# Reshaping a minibinder for a Pseudomonas DUF4376 protein

The target is a DUF4376 domain-containing protein from Pseudomonas: MNIYELINGIWTGNSKEVTPFDGRPLNWVRTDVEPPTLSGAEVARWTGEGWETLAESPPDPAPAPDWPALIATRRWLAETSGTTFGGMPIDTERDSQALLTGAVVAAMQDPAYSVRWKTSAGFVDLSSPQIIAVASAVRAYVQACFNREAELLDAVADGSITAEMLEEGWPA

The starting design is a minibinder of 63 residues: WDSPFDLITAFAELYAKNGGNLSKEQIQSFKDRAEKRFKKTDSEFDKYFFSAFISFLEELLSR

The two are predicted to dock like this:
Amino acid sequence: MNIYELINGIWTGNSKEVTPFDGRPLNWVRTDVEPPTLSGAEVARWTGEGWETLAESPPDPAPAPDWPALIATRRWLAETSGTTFGGMPIDTERDSQALLTGAVVAAMQDPAYSVRWKTSAGFVDLSSPQIIAVASAVRAYVQACFNREAELLDAVADGSITAEMLEEGWPA
Amino acid sequence: WDSPFDLITAFAELYAKNGGNLSKEQIQSFKDRAEKRFKKTDSEFDKYFFSAFISFLEELLSR
């Protein structure tokens, strides 16, 4: 009784005689069907029941996408794309998050604090409560981006991820 | 995500929602979280904001 080593269903040429009590390594097939005689560039493919002779080795399959890296990049794009609050455009880039952090600290300490805030639609005056409201909106937007990233990573883990999903479901 | 923006804004939202009336336990929870992140980060920018936030929370706890 023999086992035969396969890579992507193609016999590597390695075989081993085994007893009924020996284990079978992953990617090896146990069979009484002998591989065909091969010449030149021919290879043997395991069909599940026997062997198929191919004239040459098929090309290696394309590597799987690096889904976690692609998802993180897409999340970064969504995270930094901006949002709106009450019709006002709000920049969500990391530098804007940092500026909002400072404004929030000041606003918590001083109810009379205000700042002239630059937006793509011009400057607006934000009072202390408005600073906190804007920061809260940006935080919620960024959290939604990370929540979507987590959903996509779950889809990677269960094998259901698709390229179309990568472009869907991000917050507006 | 571990940024000062996330933690400080989360606190500010809760603080404003409750009219500045948070329990000492709630304030202490945020302080513990900020101290953990302060020790973890290598960013001088992050350390500055966590330090300022911790100082503010310590004042609130002293009331």

The site spans two helical stretches of the target. One carries Ala98, Leu100, Thr101, Val105 and Met108, and the other Ile132, Ala135, Ser136, Val138, Arg139, Val142 and Phe146. The surface is largely nonpolar, with Arg139 adding a positive charge. The binder meets it with its N-terminal loop and its first and third helices. Throughout, residues numbered up to 63 are the binder's, and higher numbers are the target's.

All structures and effects on binding here are computed rather than measured, and each verdict reflects how a structure prediction model rates the interface.

## W1F + T9V + F49L

Trp1 lies against Arg139, Val142, Gln143 and Phe146, Thr9 against Ala135 and Arg139, and Phe49 against Thr101 and Gly102. What happens when both aromatics shrink and the threonine becomes valine?

Predicted binding stays about level, so the starting design remains the running best. Phe1 keeps Val142 and Phe146, Leu49 keeps Thr101, and Val9 keeps both neighbours. Glu13 gains bonds to Ser136 and Arg139, perhaps offsetting the lost packing.

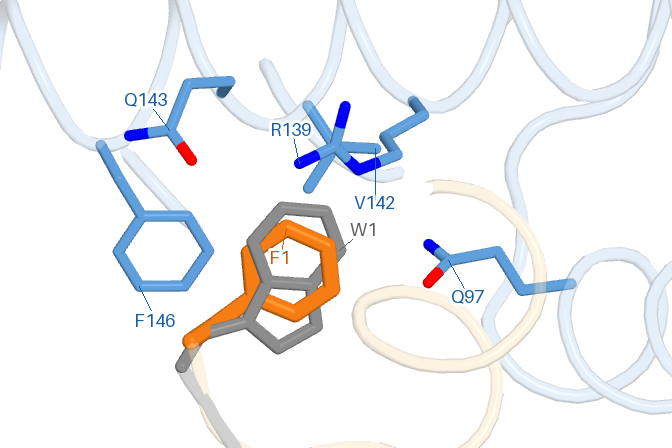
W1F, with the old side chain gray, the new one orange, and target residues including Val142 and Phe146 blue. Each close-up shows one of several predicted models, with close polar atoms joined by dashes; the text goes by what most predictions agree on, which may be fewer bonds.

## F5L + A10T + F49I

Phe5 nestles among Gln97, Leu100, Thr101, Ala135, Val138 and Arg139. Ala10 meets Arg139, and Phe49 covers Thr101 and Gly102. How do branched side chains fare in these places?

The modelled interface deteriorates. Leu5 loses Leu100, Ala135 and Arg139, Ile49 loses Thr101, and Thr10 only grazes Arg139. The smaller replacements for the rings probably leave space unfilled.

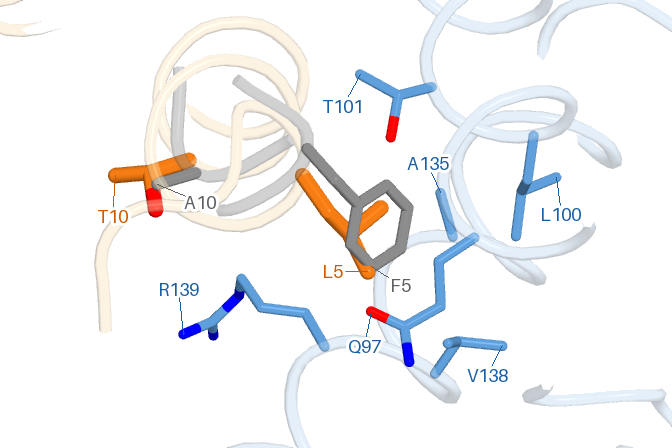
F5L and A10T beside target Leu100, Ala135, Val138 and Arg139.

## W1F + D6E + A10S

Trp1, Asp6 and Ala10 all contact Arg139, the aspartate through a salt bridge and a backbone hydrogen bond. What follows from swapping all three?

Computed binding hardly moves. Glu6 and Ser10 merely brush Arg139, while Phe1 rests on Val142, Gln143 and Phe146. These particular links to the arginine appear dispensable.

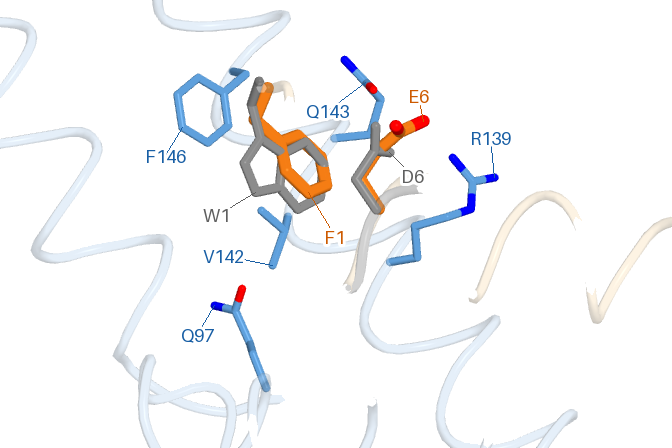
W1F and D6E near target Arg139, Val142 and Phe146.

## F5L + A10L + E13D

Phe5 bridges both target stretches, Ala10 meets Arg139, and Glu13 skims Ile132 and Ser136. What do two leucines and a shorter acid do for the first helix?

This variant scores below the running best. Leu10 and Asp13 keep their predecessors' contacts, but Leu5 loses Ala135, Val138 and Arg139. Leucine seems too small to span the site.

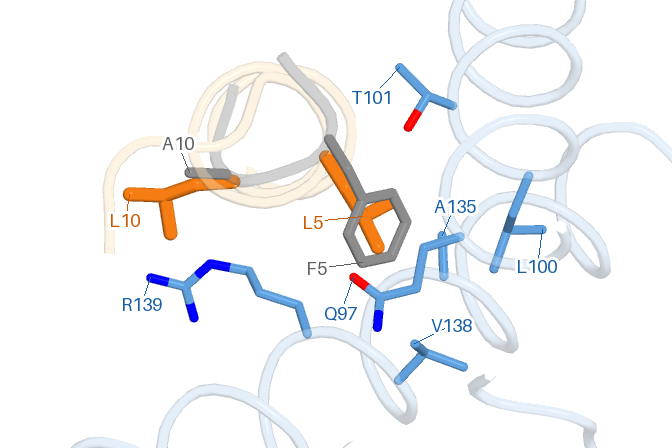
F5L and A10L with target Gln97, Leu100, Thr101 and Arg139.

## P4S + T9E + E13L

Pro4 grazes Thr101, Thr9 rests on Ala135 and Arg139, and Glu13 skims Ile132 and Ser136. What if the proline goes and the acid moves one turn along the helix?

Predicted binding is far weaker, and the binder cannot be placed reliably, so there are no contacts to interpret. A charge pressed against nonpolar Ala135 is one possible cause.

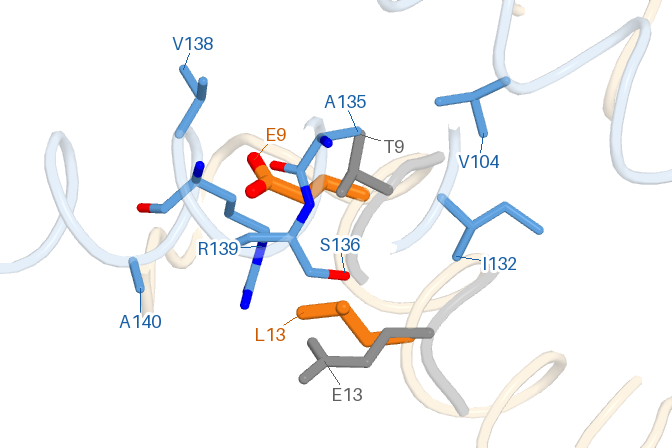
T9E and E13L, laid onto the earlier design's pose, near target Ala135, Ser136 and Arg139.

## T9V + A10N + F45Q

Thr9 meets Ala135 and Arg139, Ala10 meets Arg139, and Phe45, in the third helix, covers Ala98. What comes of making the first position nonpolar and the other two polar?

The modelled interface improves, and all three swaps enter the running best. Val9 and Asn10 keep the same partners. Gln45 scarcely reaches Ala98, but Phe49 takes over that contact. Glu13 gains a hydrogen bond to Ser136 and a salt bridge with Arg139. These may help, although they also appear in the first trial without a gain.

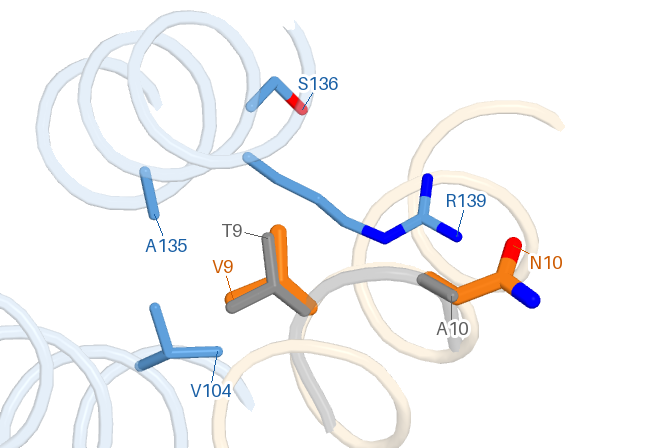
T9V and A10N facing target Ala135, Ser136 and Arg139.

## P4N + E13Y + Q45E

Glu13 now bonds to Ser136 and Arg139, while Pro4 and Gln45 lightly touch Thr101 and Ala98, respectively. How does the design take a ring at 13, an amide at 4 and an acid at 45?

Computed binding goes down. Asn4 hydrogen-bonds to Thr101 and Glu45 stays peripheral, but Tyr13 only leans on Ser136. Losing the glutamate's polar bonds plausibly outweighs the new one.

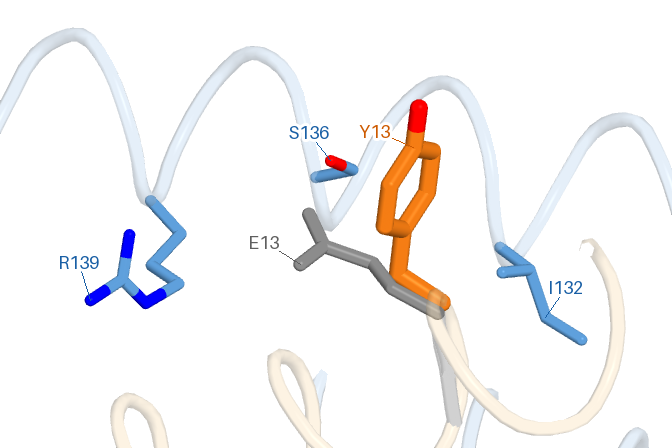
E13Y beside target Ile132, Ser136 and Arg139.

## W1F + F49L + A52L

Trp1 contacts Arg139, Val142, Gln143 and Phe146, and Phe49 contacts Ala98, Thr101 and Gly102. Ala52 has no lasting partner. What if the aromatics shrink while the alanine grows?

Predicted binding is stronger, making this the running best. Phe1 gives up Arg139, Leu49 gives up Gly102, and Leu52 just reaches Val105. Elsewhere, Ile8 moves from Val105 to Thr101, Tyr15 settles on Met108, and Gln45 on Ala98. The gain may come from this overall reseating, with no single swap isolated.

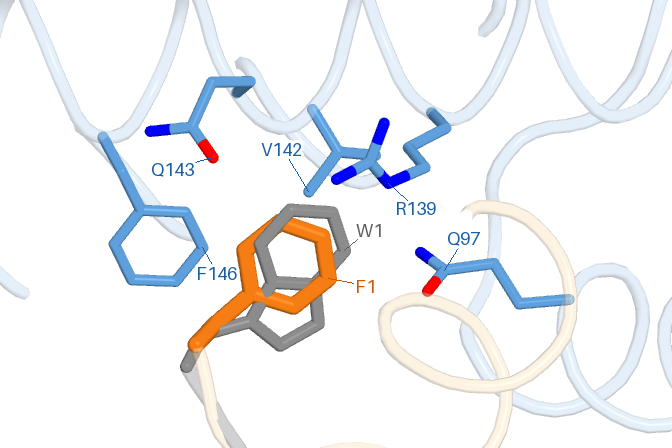
W1F alongside target Arg139, Val142, Gln143 and Phe146.

## F11W + E13D + Y15H

Phe11 and Tyr15 both rest on Met108, and Glu13 links Ser136 with Arg139. What do different rings and a shorter acid bring?

The modelled interface deteriorates sharply. Trp11 holds Met108, but His15 lets go. Asp13 keeps its hydrogen bond to Ser136 without the salt bridge, probably lacking the length to serve both partners.

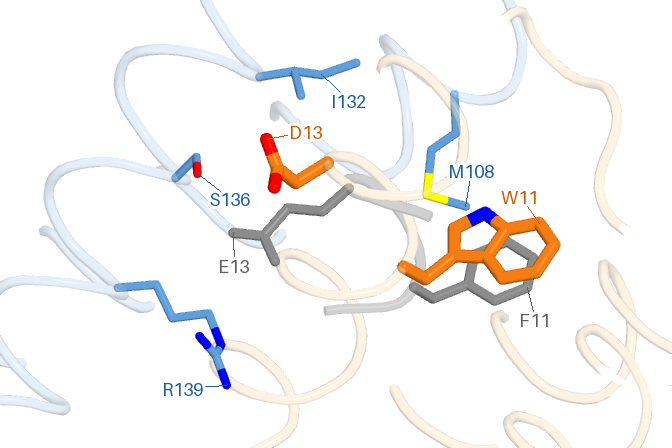
E13D and F11W with target Met108, Ser136 and Arg139.

## F1L + N10A + A12M

Phe1 covers Val142, Gln143 and Phe146, Asn10 meets Arg139, and Ala12 faces Met108. What happens when bulk moves from the first two positions to the third?

The result scores far below the running best. Leu1 and Ala10 make only glancing contacts. Met12 reaches Val104, Met108 and Ile132, but Phe11 and Tyr15 both lose Met108, suggesting that the longer side chain crowds them out.

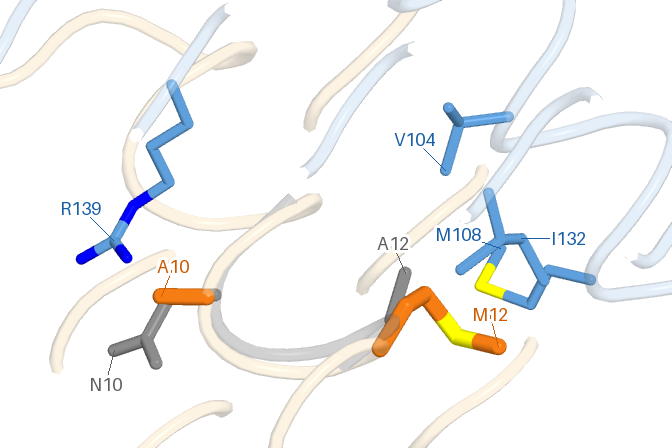
A12M and N10A near target Val104, Met108, Ile132 and Arg139.

## F5Y + Q45E + F56W

Phe5 sits among Gln97, Leu100, Ala135, Val138 and Arg139, Gln45 on Ala98, and Phe56 on Met108 and Gln109. How does the site receive a hydroxyl, a charge and a larger ring?

Computed binding goes down steeply, and no dependable placement emerges. Burying the hydroxyl of Tyr5 in a mostly nonpolar pocket could be costly, but there are no contacts to confirm it.

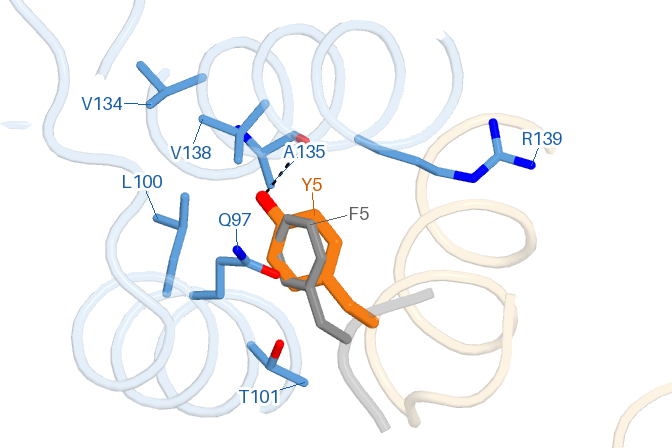
F5Y among target Leu100, Ala135, Val138 and Arg139.

## F1L + E13S + L52Y

Phe1 covers the patch around Phe146, Glu13 bonds to Ser136 and Arg139, and Leu52 brushes Val105. What if the first two shrink and the third becomes aromatic?

The combination is predicted to weaken binding greatly. Tyr52 settles against Val105, but Leu1 keeps only Phe146. Ser13 hydrogen-bonds to Ser136 yet cannot form a salt bridge. Asp6 and Asn10 also loosen around Arg139, so several losses probably add up.

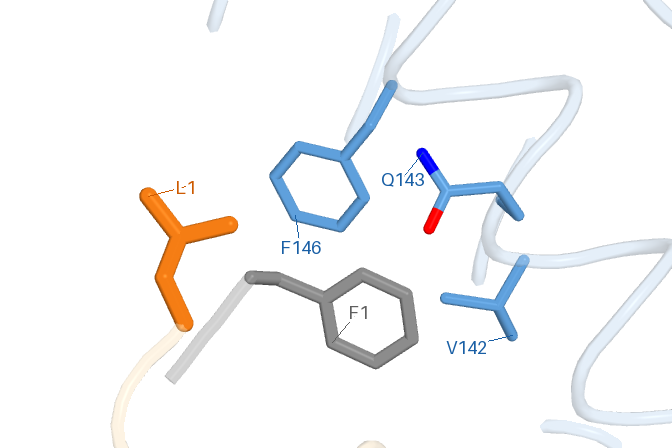
F1L beside target Val142, Gln143 and Phe146.

## P4H + Y15F + F56Y

Pro4 grazes Thr101, Tyr15 meets Met108, and Phe56 meets Met108 and Gln109. What comes of adding a histidine and moving a hydroxyl from one ring to the other?

Predicted binding is weaker. His4 gains contact with Ala98 and Thr101, and Tyr56 hydrogen-bonds to the Met108 backbone, while Phe15 eases away from Met108. These changes are mostly gains and do not readily explain the result.

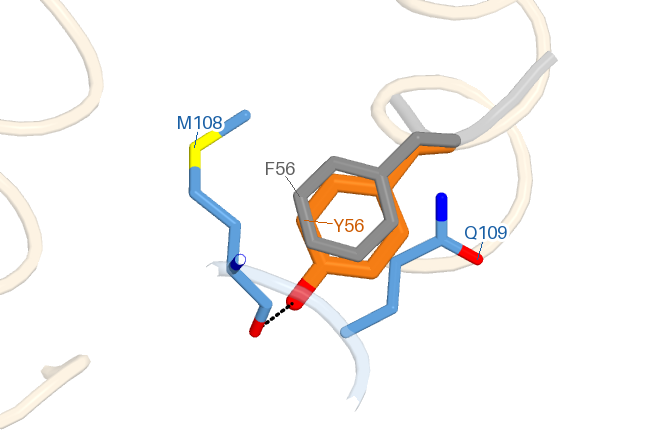
F56Y next to target Met108 and Gln109.

## F5D + D6W + A12L

Phe5 fills the pocket by Leu100 and Val138, Asp6 pairs with Arg139, and Ala12 faces Met108. What if aromatic and acid trade places while the alanine grows?

The modelled interface deteriorates severely, and the binder shifts position. Trp6 finds Arg139 and Val142, and Leu12 finds Val104, Met108 and Ile132, but Asp5 holds nothing consistently. A small charged group likely cannot stand in for the buried ring.

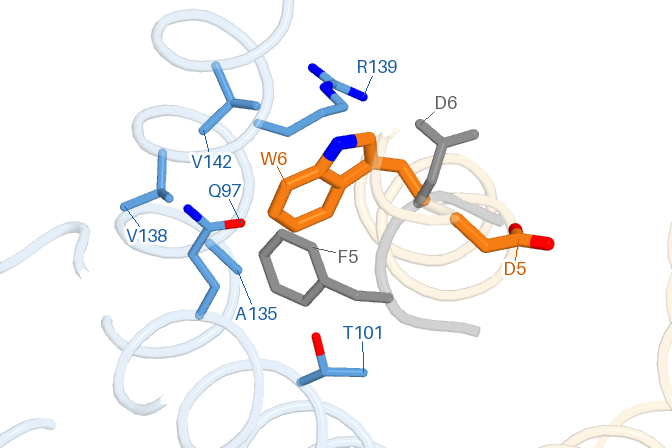
F5D and D6W, with the old binder laid onto the new pose, near target Val138, Arg139 and Val142.

## F1M + A12G + Q45R

Phe1 lies on Val142, Gln143 and Phe146, Ala12 on Met108, and Gln45 on Ala98. How do three more flexible residues compare?

They score about level with the running best and are not kept. Met1 retains only Phe146 and Gly12 makes faint contacts, while Arg45 keeps Ala98 and adds a salt bridge with Asp95, which may compensate.

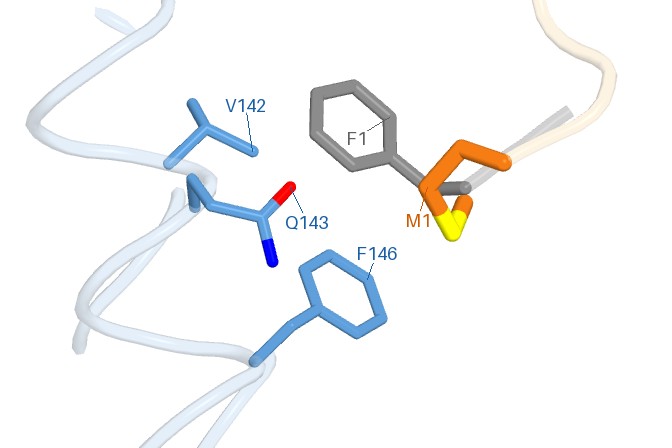
F1M facing target Val142, Gln143 and Phe146.

## D2H + V9T + N10S

Asp2, in the loop, has no regular target partner. Val9 meets Ala135 and Arg139, and Asn10 meets Arg139. What do a histidine and two small hydroxyl residues change?

Predicted binding is essentially unchanged, and the running best stands. His2 stays unengaged, while Thr9 and Ser10 preserve the contacts. Threonine presumably fits because it shares valine's shape.

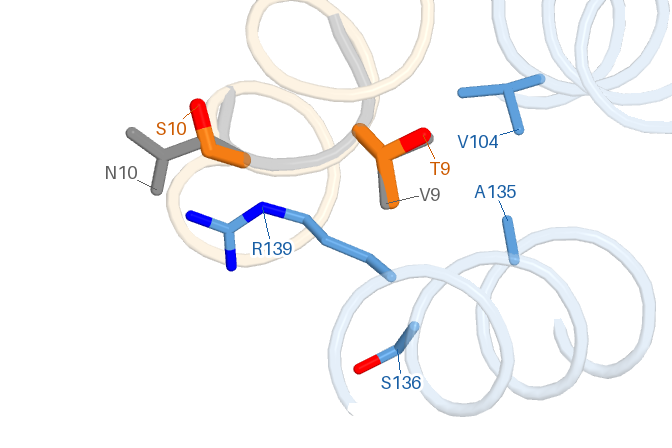
V9T and N10S near target Ala135, Ser136 and Arg139.

## F5A + L49F + F56Y

Phe5 occupies the pocket by Leu100 and Val138, Leu49 covers Ala98 and Thr101, and Phe56 covers Met108 and Gln109. What happens when bulk moves from the first helix to the third?

Computed binding goes down a long way. Phe49 adds Gly102 and Tyr56 bonds to the Met108 backbone, but Ala5 only skims Thr101 and Arg139, and Asp6 loses its bonds to Arg139. The emptied pocket is the likeliest cause.

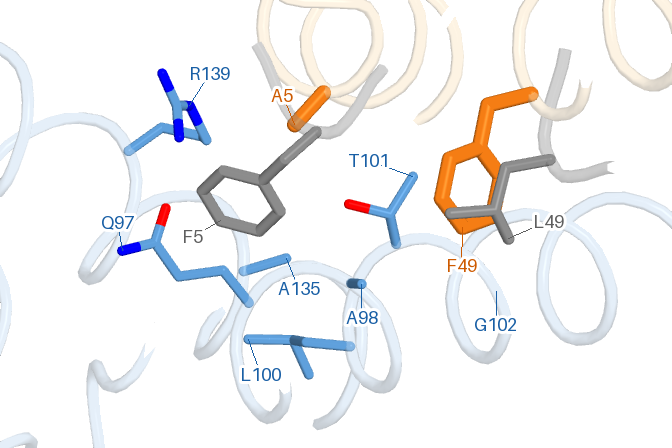
F5A and L49F with target Leu100, Thr101, Gly102 and Arg139.

## V9T + N10S + Q45R

Val9 touches Ala135 and, like Asn10, Arg139, while Gln45 rests on Ala98. What do the two hydroxyl residues do alongside an arginine at 45?

The modelled interface holds steady, so nothing is carried forward. All three keep their partners, and Arg45 again pairs with Asp95. That salt bridge seems to add little, perhaps because water competes for it at the edge of the site.

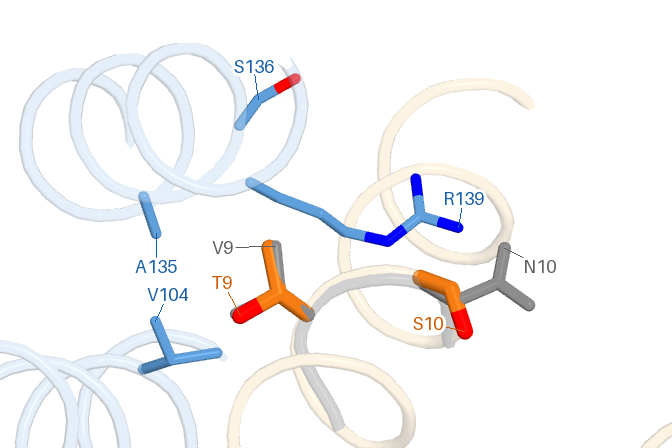
V9T and N10S beside target Val104, Ala135 and Arg139.

## E13S + L49E + L52F

Glu13 bonds to Ser136 and Arg139, Leu49 covers Ala98 and Thr101, and Leu52 brushes Val105. What if the acid moves from 13 to 49 and position 52 gains a ring?

Predicted binding is much weaker. Ser13 loses both polar bonds, Glu49 hardly reaches Thr101, and Phe52 finds no stable partner. Tyr15 and Phe53 also release Met108. The missing salt bridge and a charge on a largely nonpolar patch may both contribute.

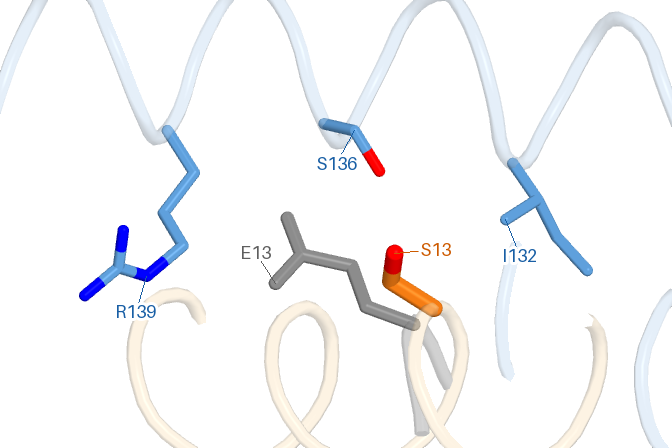
E13S near target Ile132, Ser136 and Arg139.

## What this target wants from a binder

The best design overall, which scores above the start, carries W1F + T9V + A10N + F45Q + F49L + A52L: FDSPFDLIVNFAELYAKNGGNLSKEQIQSFKDRAEKRFKKTDSEQDKYLFSLFISFLEELLSR

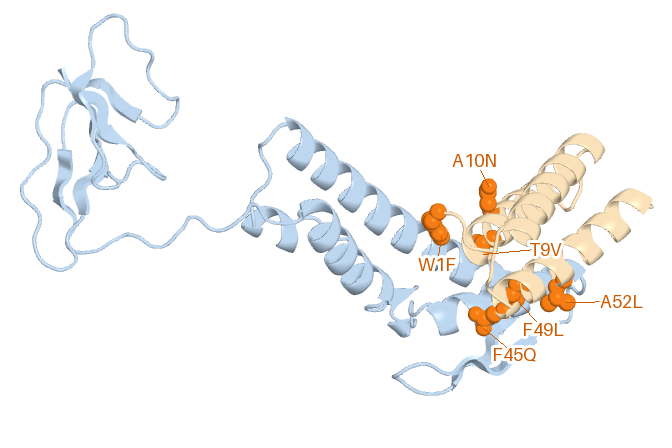
The whole final complex, with the target pale blue, the binder pale orange, and side chains that differ from the start as orange spheres.

Because the swaps come in groups, preferences at single positions are inferences. The predictions most consistently favor phenylalanine at binder position 5, between target Leu100, Ala135 and Val138, and glutamate at 13, long enough to reach both Ser136 and Arg139. Every trial replacing either scores lower.

Around target Met108, they favor a small residue at 12 amid Phe11, Tyr15, Phe53 and Phe56. Position 49 suits leucine or phenylalanine, and position 9 a compact valine or threonine. Position 1 suits an aromatic ring against Val142 and Phe146. Methionine is tolerated there in one combination, whereas leucine appears only in large losses. Positions 10 and 45 are more forgiving, accepting asparagine or serine and glutamine or arginine, respectively.

The predictions argue against bulk at 12 and against acids at 5, 9, 45 or 49. They also favor preserving the core contacts over adding peripheral hydrogen bonds or salt bridges, since those made from positions 4, 45 and 56 never accompany a computed gain.